Interviewer: What is the target, and where is its site?

Designer: It is ADP-ribosylation factor-like protein 3, a small GTPase. The site spans a strand and nearby helices and loops. Structures and binding outcomes here all come from prediction, not measurement.

Interviewer: The target sequence is: MGLLSILRKLKSAPDQEVRILLLGLDNAGKTTLLKQLASEDISHITPTQGFNIKSVQSQGFKLNVWDIGGQRKIRPYWRNYFENTDILIYVIDSADRKRFEETGQELAELLEEEKLSCVPVLIFANKQDLLTAAPASEIAEGLNLHTIRDRFWQIQSCSALTGEGVQDGMNWVCKNVSAKKK

The starting antibody Fv, numbered sequentially along each chain, is: VH: EVQLVESGGGLVQPGGSLRLSCVASGLTISNYAMSWVRQAPGKGLEWVSAILPNGGYTYYSDSVKGRFTISRDSSMNTLYLQMDSLRVEDTAVYFCARPLYDDSVVSNQSEFLLAYWGQGTLVTVSS VL: QSVVTQPPSVSAAPGQKVTISCSGGSFSRGGLYVSWYQQLPGTAPKLLIYDNDDRPSGIPDRFSGSKSGTSATLDITGLQTGDEADYYCGTGDLKENSLVFGGGTKLTVL

Folding the sequences together gives this model.
């Protein structure tokens, strides 16, 4: 429940902000997930101009959220949001198998971004409340996640709608932010 | 109750072959990234091989790569290790092991958190 | 490829505390997760600690783990004669998609 309280317990730099990108295709469930993550402790939700980017600021962290597919011509304008990113969270609709190739390509291109070099990646295999959802292992194989050898990654089954699995994914985030700051 | 029971160990000459089996109960083996770990007499643990839940990826230590093949049969709920071109240094107790997490969590770390272990089966390679 | 180093043995009296170290020549800053295994004489290993400091259900809190930079430790407090065992740390190797165990530490309870 208290993702923000967990992140605030990170000791190494009390005035230093934890910067999180929350990305994925449209309809992956990012908005619902954002509400789960921020339900207790959001101070500001600010739409950004011209790029459909939502910024969420709370004491000790900042999230930037946007749809990644279909926006290739504005991709150079994303650079500033990549700078100093601590964690990438990538959200997949596990029941939308027709878009697995598309989302896999977008993720692969993100991981090639120089400004995201070695940034740990949490992938939420979202919408596991749906009977047709692919398990996280099937998505991992289909997206060739095991070929990623330059960073830590985890794919986590979850439902942003029910909250199931979200805390486990965020516990992974906390461990990876802590390990980096040591 | 989770149980893993290895079998198929025995005495074999160098250059020979042996197939180990690990029968699982209390779990569906195809939901887990299963591993083989060995321990030579009086020595430490050495990870040997793993197979991921969908079976699309298999991993091997350098010491066995090209000689050993991990596989499973979901209908028999059984993990296998086919060992070919055996060497004296392959003499060990072989354990099968299941990770802590099922296929709802996959990472480049989680498949190596070996929470459940069988009793082991002894393989002796000697002339 | 990477070597994970543990002291070959440690000892202490019942009721005391012991610390077992684990370090890797290739431990990278900010990424490696360490697990700890107990192997009682004549038995299979048992997972004690995962993700540096988490305990599986059923492991008493007198077993604790930590990781700092290039090393990890297993602390055992309130030593009991039944704690006499071999202890192994393990870590993943990102480059090889493999598990590497330390050489093991024999704990003797005197």

How do they meet?

Designer: Heavy CDR-H3 pairs with the target's Trp153 to Ser157 strand, while CDR-H2 covers Ser137, Glu141 and His146. The light chain reaches Arg149, Phe152 and Lys175. Residues without a heavy or light label are the target's.

Interviewer: The first trial is heavy N108F with light R29D. What happens?

Designer: Predicted binding is greatly reduced. Heavy Asn108, in CDR-H3, hydrogen-bonds to the backbone of Arg151 and Trp153; phenylalanine keeps only contact with Phe152. Light position 29 has no stable contact either way, so the lost bonds are the likelier cause.

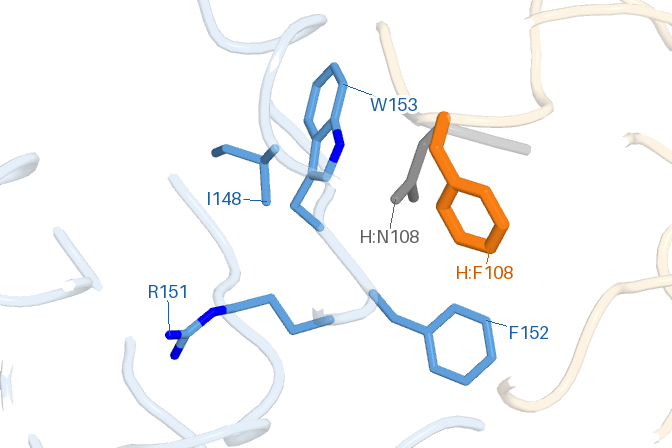
Heavy N108F near Arg151, Phe152 and Trp153, with the old side chain gray, the new orange and target residues blue. Here and below, any dashes link polar atoms that lie close in one sampled model; the text counts only contacts that most of the models share.

Interviewer: And light Y33K/N97L?

Designer: Predicted binding is essentially unchanged. In CDR-L1, lysine gives up the tyrosine's hydrogen bond to Asn176 for one to the Lys175 backbone. In CDR-L3, leucine settles against His146. Gains and losses may cancel.

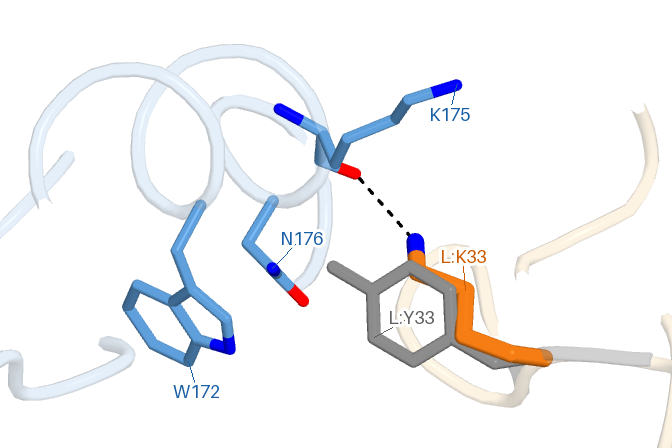
Light Y33K beside Trp172, Lys175 and Asn176.

Interviewer: What about heavy N54W/D103H?

Designer: This too leaves predicted binding about unchanged. Tryptophan trades hydrogen bonds to Ser137 and Glu141 for broader contact that includes Glu138. Heavy His103 keeps the bond to Ser137, which needs only backbone atoms.

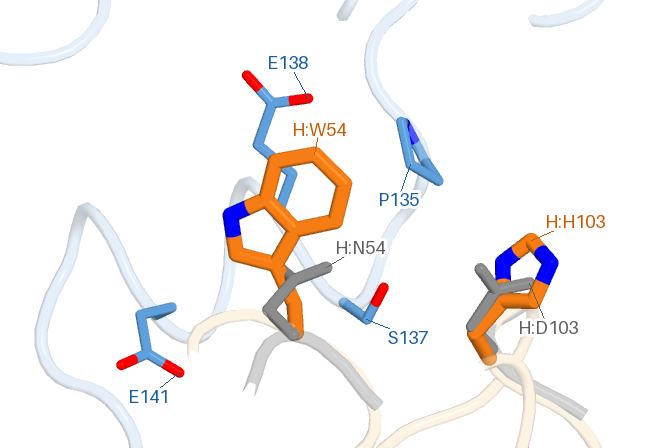
Heavy N54W/D103H near Ser137, Glu138 and Glu141.

Interviewer: Next is heavy Y59R/D103G/N108R.

Designer: Predicted binding is reduced. Heavy position 59 still only grazes His146, and heavy Gly103 keeps its backbone bond. Heavy Arg108 loses the asparagine's bonds, suggesting that a long polar side chain cannot replace a short amide there.

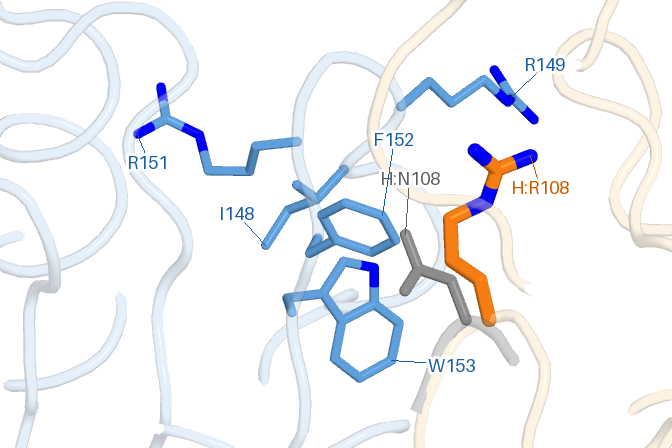
Heavy N108R near Arg149, Arg151 and Trp153.

Interviewer: How does heavy N54G/Y57F/V106L fare?

Designer: It improves predicted binding and becomes the current lead. Heavy Gly54 sheds the asparagine's hydrogen bonds, and heavy Phe57 still lies against Glu141 and His146 without bonding to Asn144. Heavy Leu106 retains Ser137 and Ile155 but leaves Ala140 and Trp153. These losses do not explain the gain.

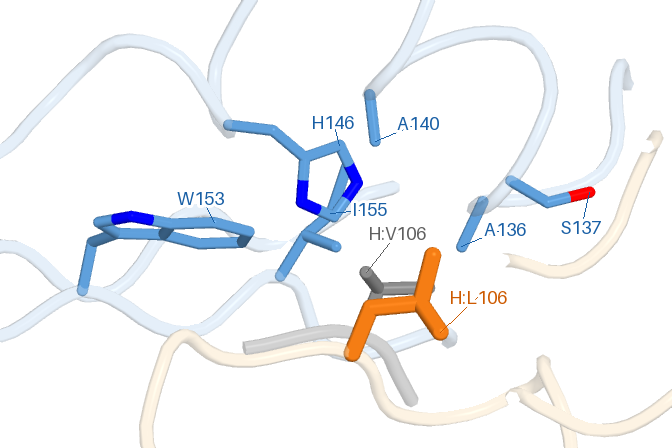
Heavy V106L among Ser137, Ala140, Trp153 and Ile155.

Interviewer: Then heavy L52R with light D51Q/N97D?

Designer: Predicted binding stays level. Heavy Arg52 adds a hydrogen bond to His146, and light Asp97 forms a salt bridge with Arg149. Neutral light Gln51, in CDR-L2, forfeits the bridge to Lys175, perhaps offsetting those additions.

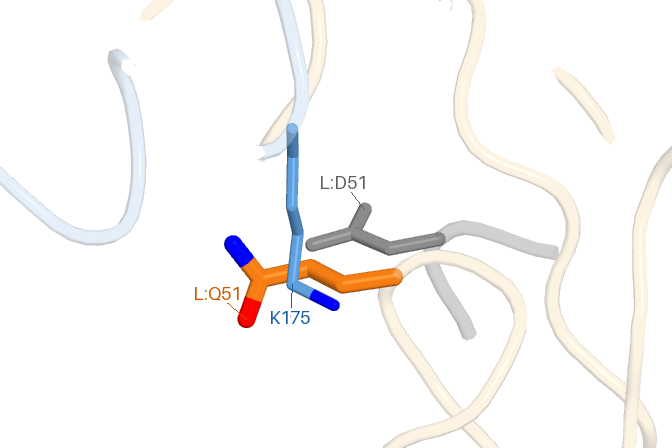
Light D51Q beside Lys175.

Interviewer: And heavy G56Q/S107D with light L32F?

Designer: Predicted binding is sharply reduced. Heavy Gln56 gains contact with Glu141 and heavy Asp107 bonds to Gln154, while light Phe32 mostly loses the leucine's contact with Phe152. That loss, or the cost of burying an aspartate, may be responsible.

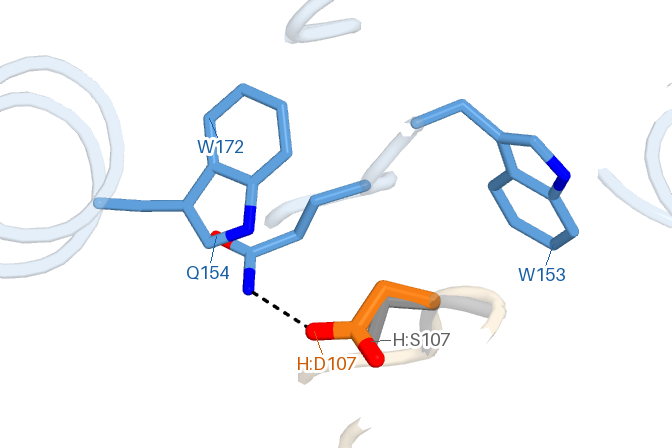
Heavy S107D near Trp153, Gln154 and Trp172.

Interviewer: What does light G31D/Y33G/K95Q do?

Designer: It reduces predicted binding. In the current lead, light Tyr33 touches Phe152, Lys175 and Asn176; glycine reaches none of them, which probably matters most. Light Asp31 remains peripheral, and light Gln95 keeps the backbone bond to Arg149.

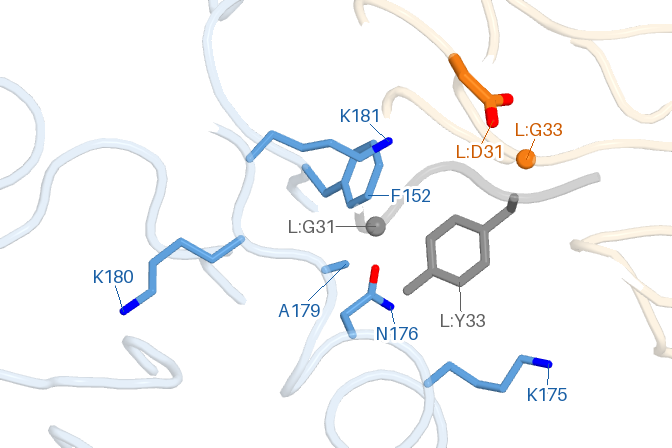
Light G31D/Y33G near Phe152, Lys175 and Asn176.

Interviewer: Now heavy S107H/N108Y with light Y33H.

Designer: Predicted binding is greatly reduced, and the complex cannot be modelled reliably. The old residues touch Gln154, Trp153 and Lys175, respectively, but the new contacts are unknown. Larger rings may crowd the strand.

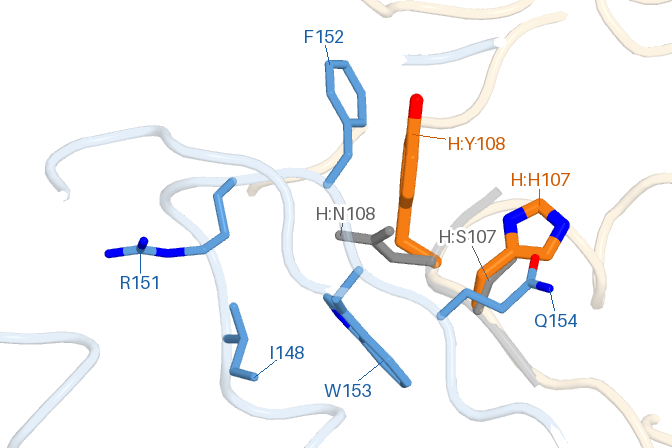
Heavy S107H/N108Y near Phe152, Trp153 and Gln154.

Interviewer: And heavy V105N/L106T?

Designer: The reduction in predicted binding is large. Heavy position 105 shifts from Gln154 to Gln156. Heavy Thr106 keeps the backbone bond to Ile155, but rests against Trp153 instead of Ser137 and Ile155. This stretch seems to prefer nonpolar side chains.

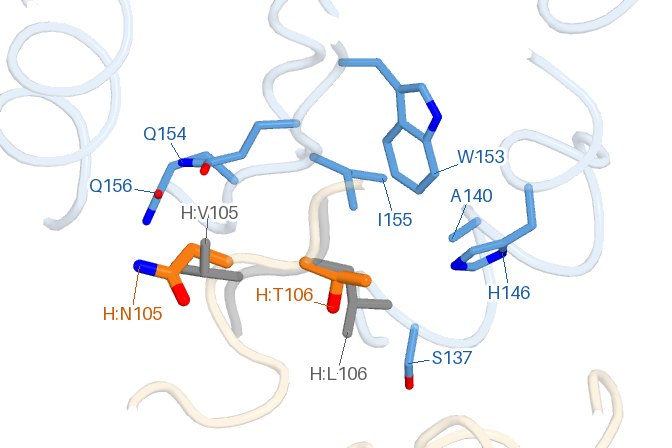
Heavy V105N/L106T along Trp153, Gln154, Ile155 and Gln156.

Interviewer: What comes of heavy L52T/G56E?

Designer: Predicted binding is improved, making this the current lead. Heavy Thr52 keeps the His146 contact and adds a hydrogen bond to Glu141, which leucine's side chain cannot make. Heavy Glu56 lies against Glu141 despite their like charges. Nearby, heavy Phe57 reaches Thr147 and heavy Tyr59 bonds to the His146 backbone, so the loop may sit better overall.

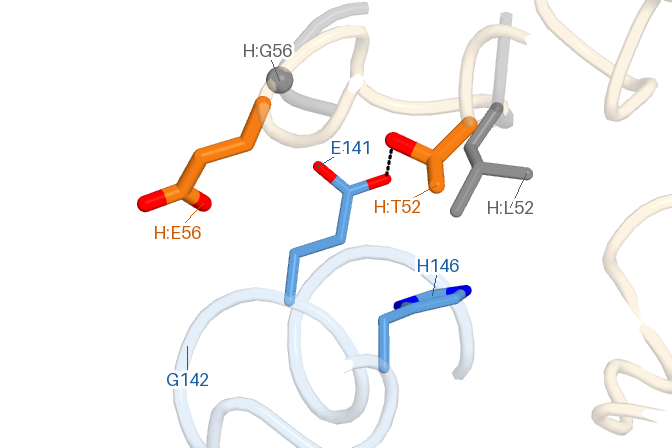
Heavy L52T/G56E near Glu141, Gly142 and His146.

Interviewer: Next, heavy P53A with light N97L.

Designer: Here predicted binding is reduced. Alanine loses the proline's faint contact with Ser137 and Glu141, and may loosen CDR-H2. Light Asn97 now bonds to the His146 backbone; leucine keeps only the Arg149 contact. That bond was absent when N97L was tolerated earlier, so context may matter.

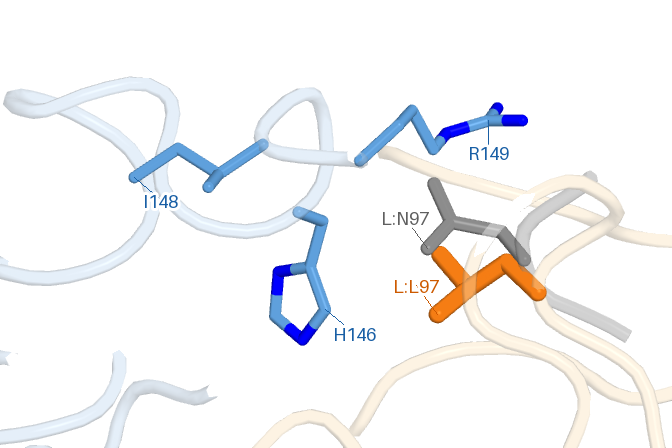
Light N97L near His146, Ile148 and Arg149.

Interviewer: How about heavy E56W with light Y33R?

Designer: With improved predicted binding, this becomes the current lead. Tryptophan removes the like-charge pairing, covers Glu141 and Gly142, and bonds to Glu141 through its backbone. Light Arg33 lies along Lys175, which the tyrosine by now only brushes, and light Arg29 reaches Asp150 and Phe152. Either edit could be responsible.

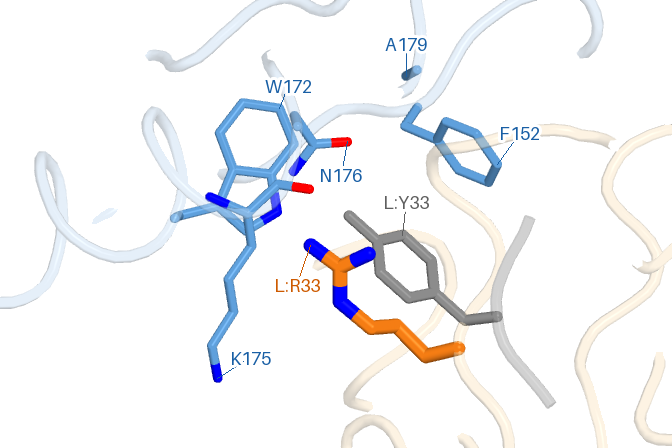
Light Y33R near Phe152, Lys175 and Asn176.

Interviewer: And heavy S104P/S107G?

Designer: Predicted binding is reduced. Proline, which has no backbone NH, retains only part of the serine's bonding to Ser157, and glycine largely gives up Gln154. The salt bridge from light Asp51 to Lys175 also disappears. These losses seem to outweigh new contacts elsewhere.

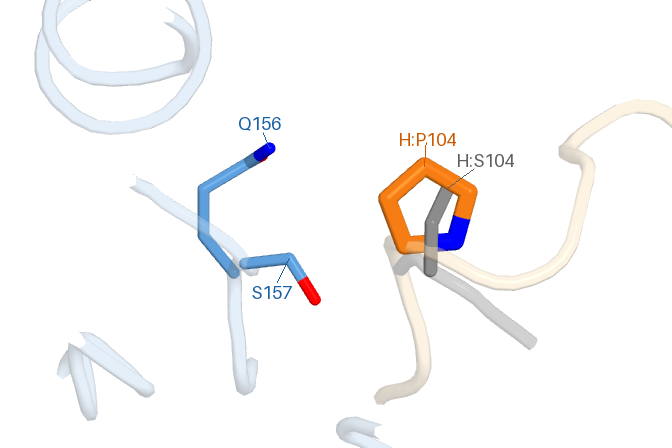
Heavy S104P beside Gln156 and Ser157.

Interviewer: Which design is best overall?

Designer: The one carrying heavy L52T/N54G/G56W/Y57F/V106L and light Y33R. Its predicted binding is greatly improved over the start, and its interface is modelled with confidence.

Its sequence is: VH: EVQLVESGGGLVQPGGSLRLSCVASGLTISNYAMSWVRQAPGKGLEWVSAITPGGWFTYYSDSVKGRFTISRDSSMNTLYLQMDSLRVEDTAVYFCARPLYDDSVLSNQSEFLLAYWGQGTLVTVSS VL: QSVVTQPPSVSAAPGQKVTISCSGGSFSRGGLRVSWYQQLPGTAPKLLIYDNDDRPSGIPDRFSGSKSGTSATLDITGLQTGDEADYYCGTGDLKENSLVFGGGTKLTVL

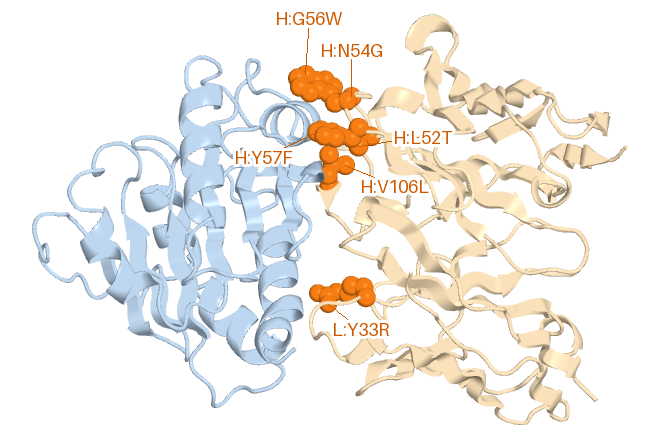
The final complex, with the target pale blue, the binder pale orange and side chains differing from the start as orange spheres.

Interviewer: So what does this target want?

Designer: The predictions favor CDR-H3 paired with the strand: serine at heavy 104 and 107, nonpolar residues at heavy 105 and 106, and asparagine at heavy 108 for the Arg151 and Trp153 backbone. Around Glu141 and His146, they favor a small hydrogen-bonding residue at heavy 52, proline at 53, glycine at 54 and aromatics at 56 and 57.

On the light chain, they favor leucine at 32 against Phe152, a long side chain at 33 and aspartates at 51 and 54 for Lys175, and asparagine at 97 near His146. They disfavor bulky replacements at heavy 108, polar residues at heavy 105 and 106 together, proline at heavy 104 and glycine at light 33. Because every trial combines edits, each single-position preference is an inference.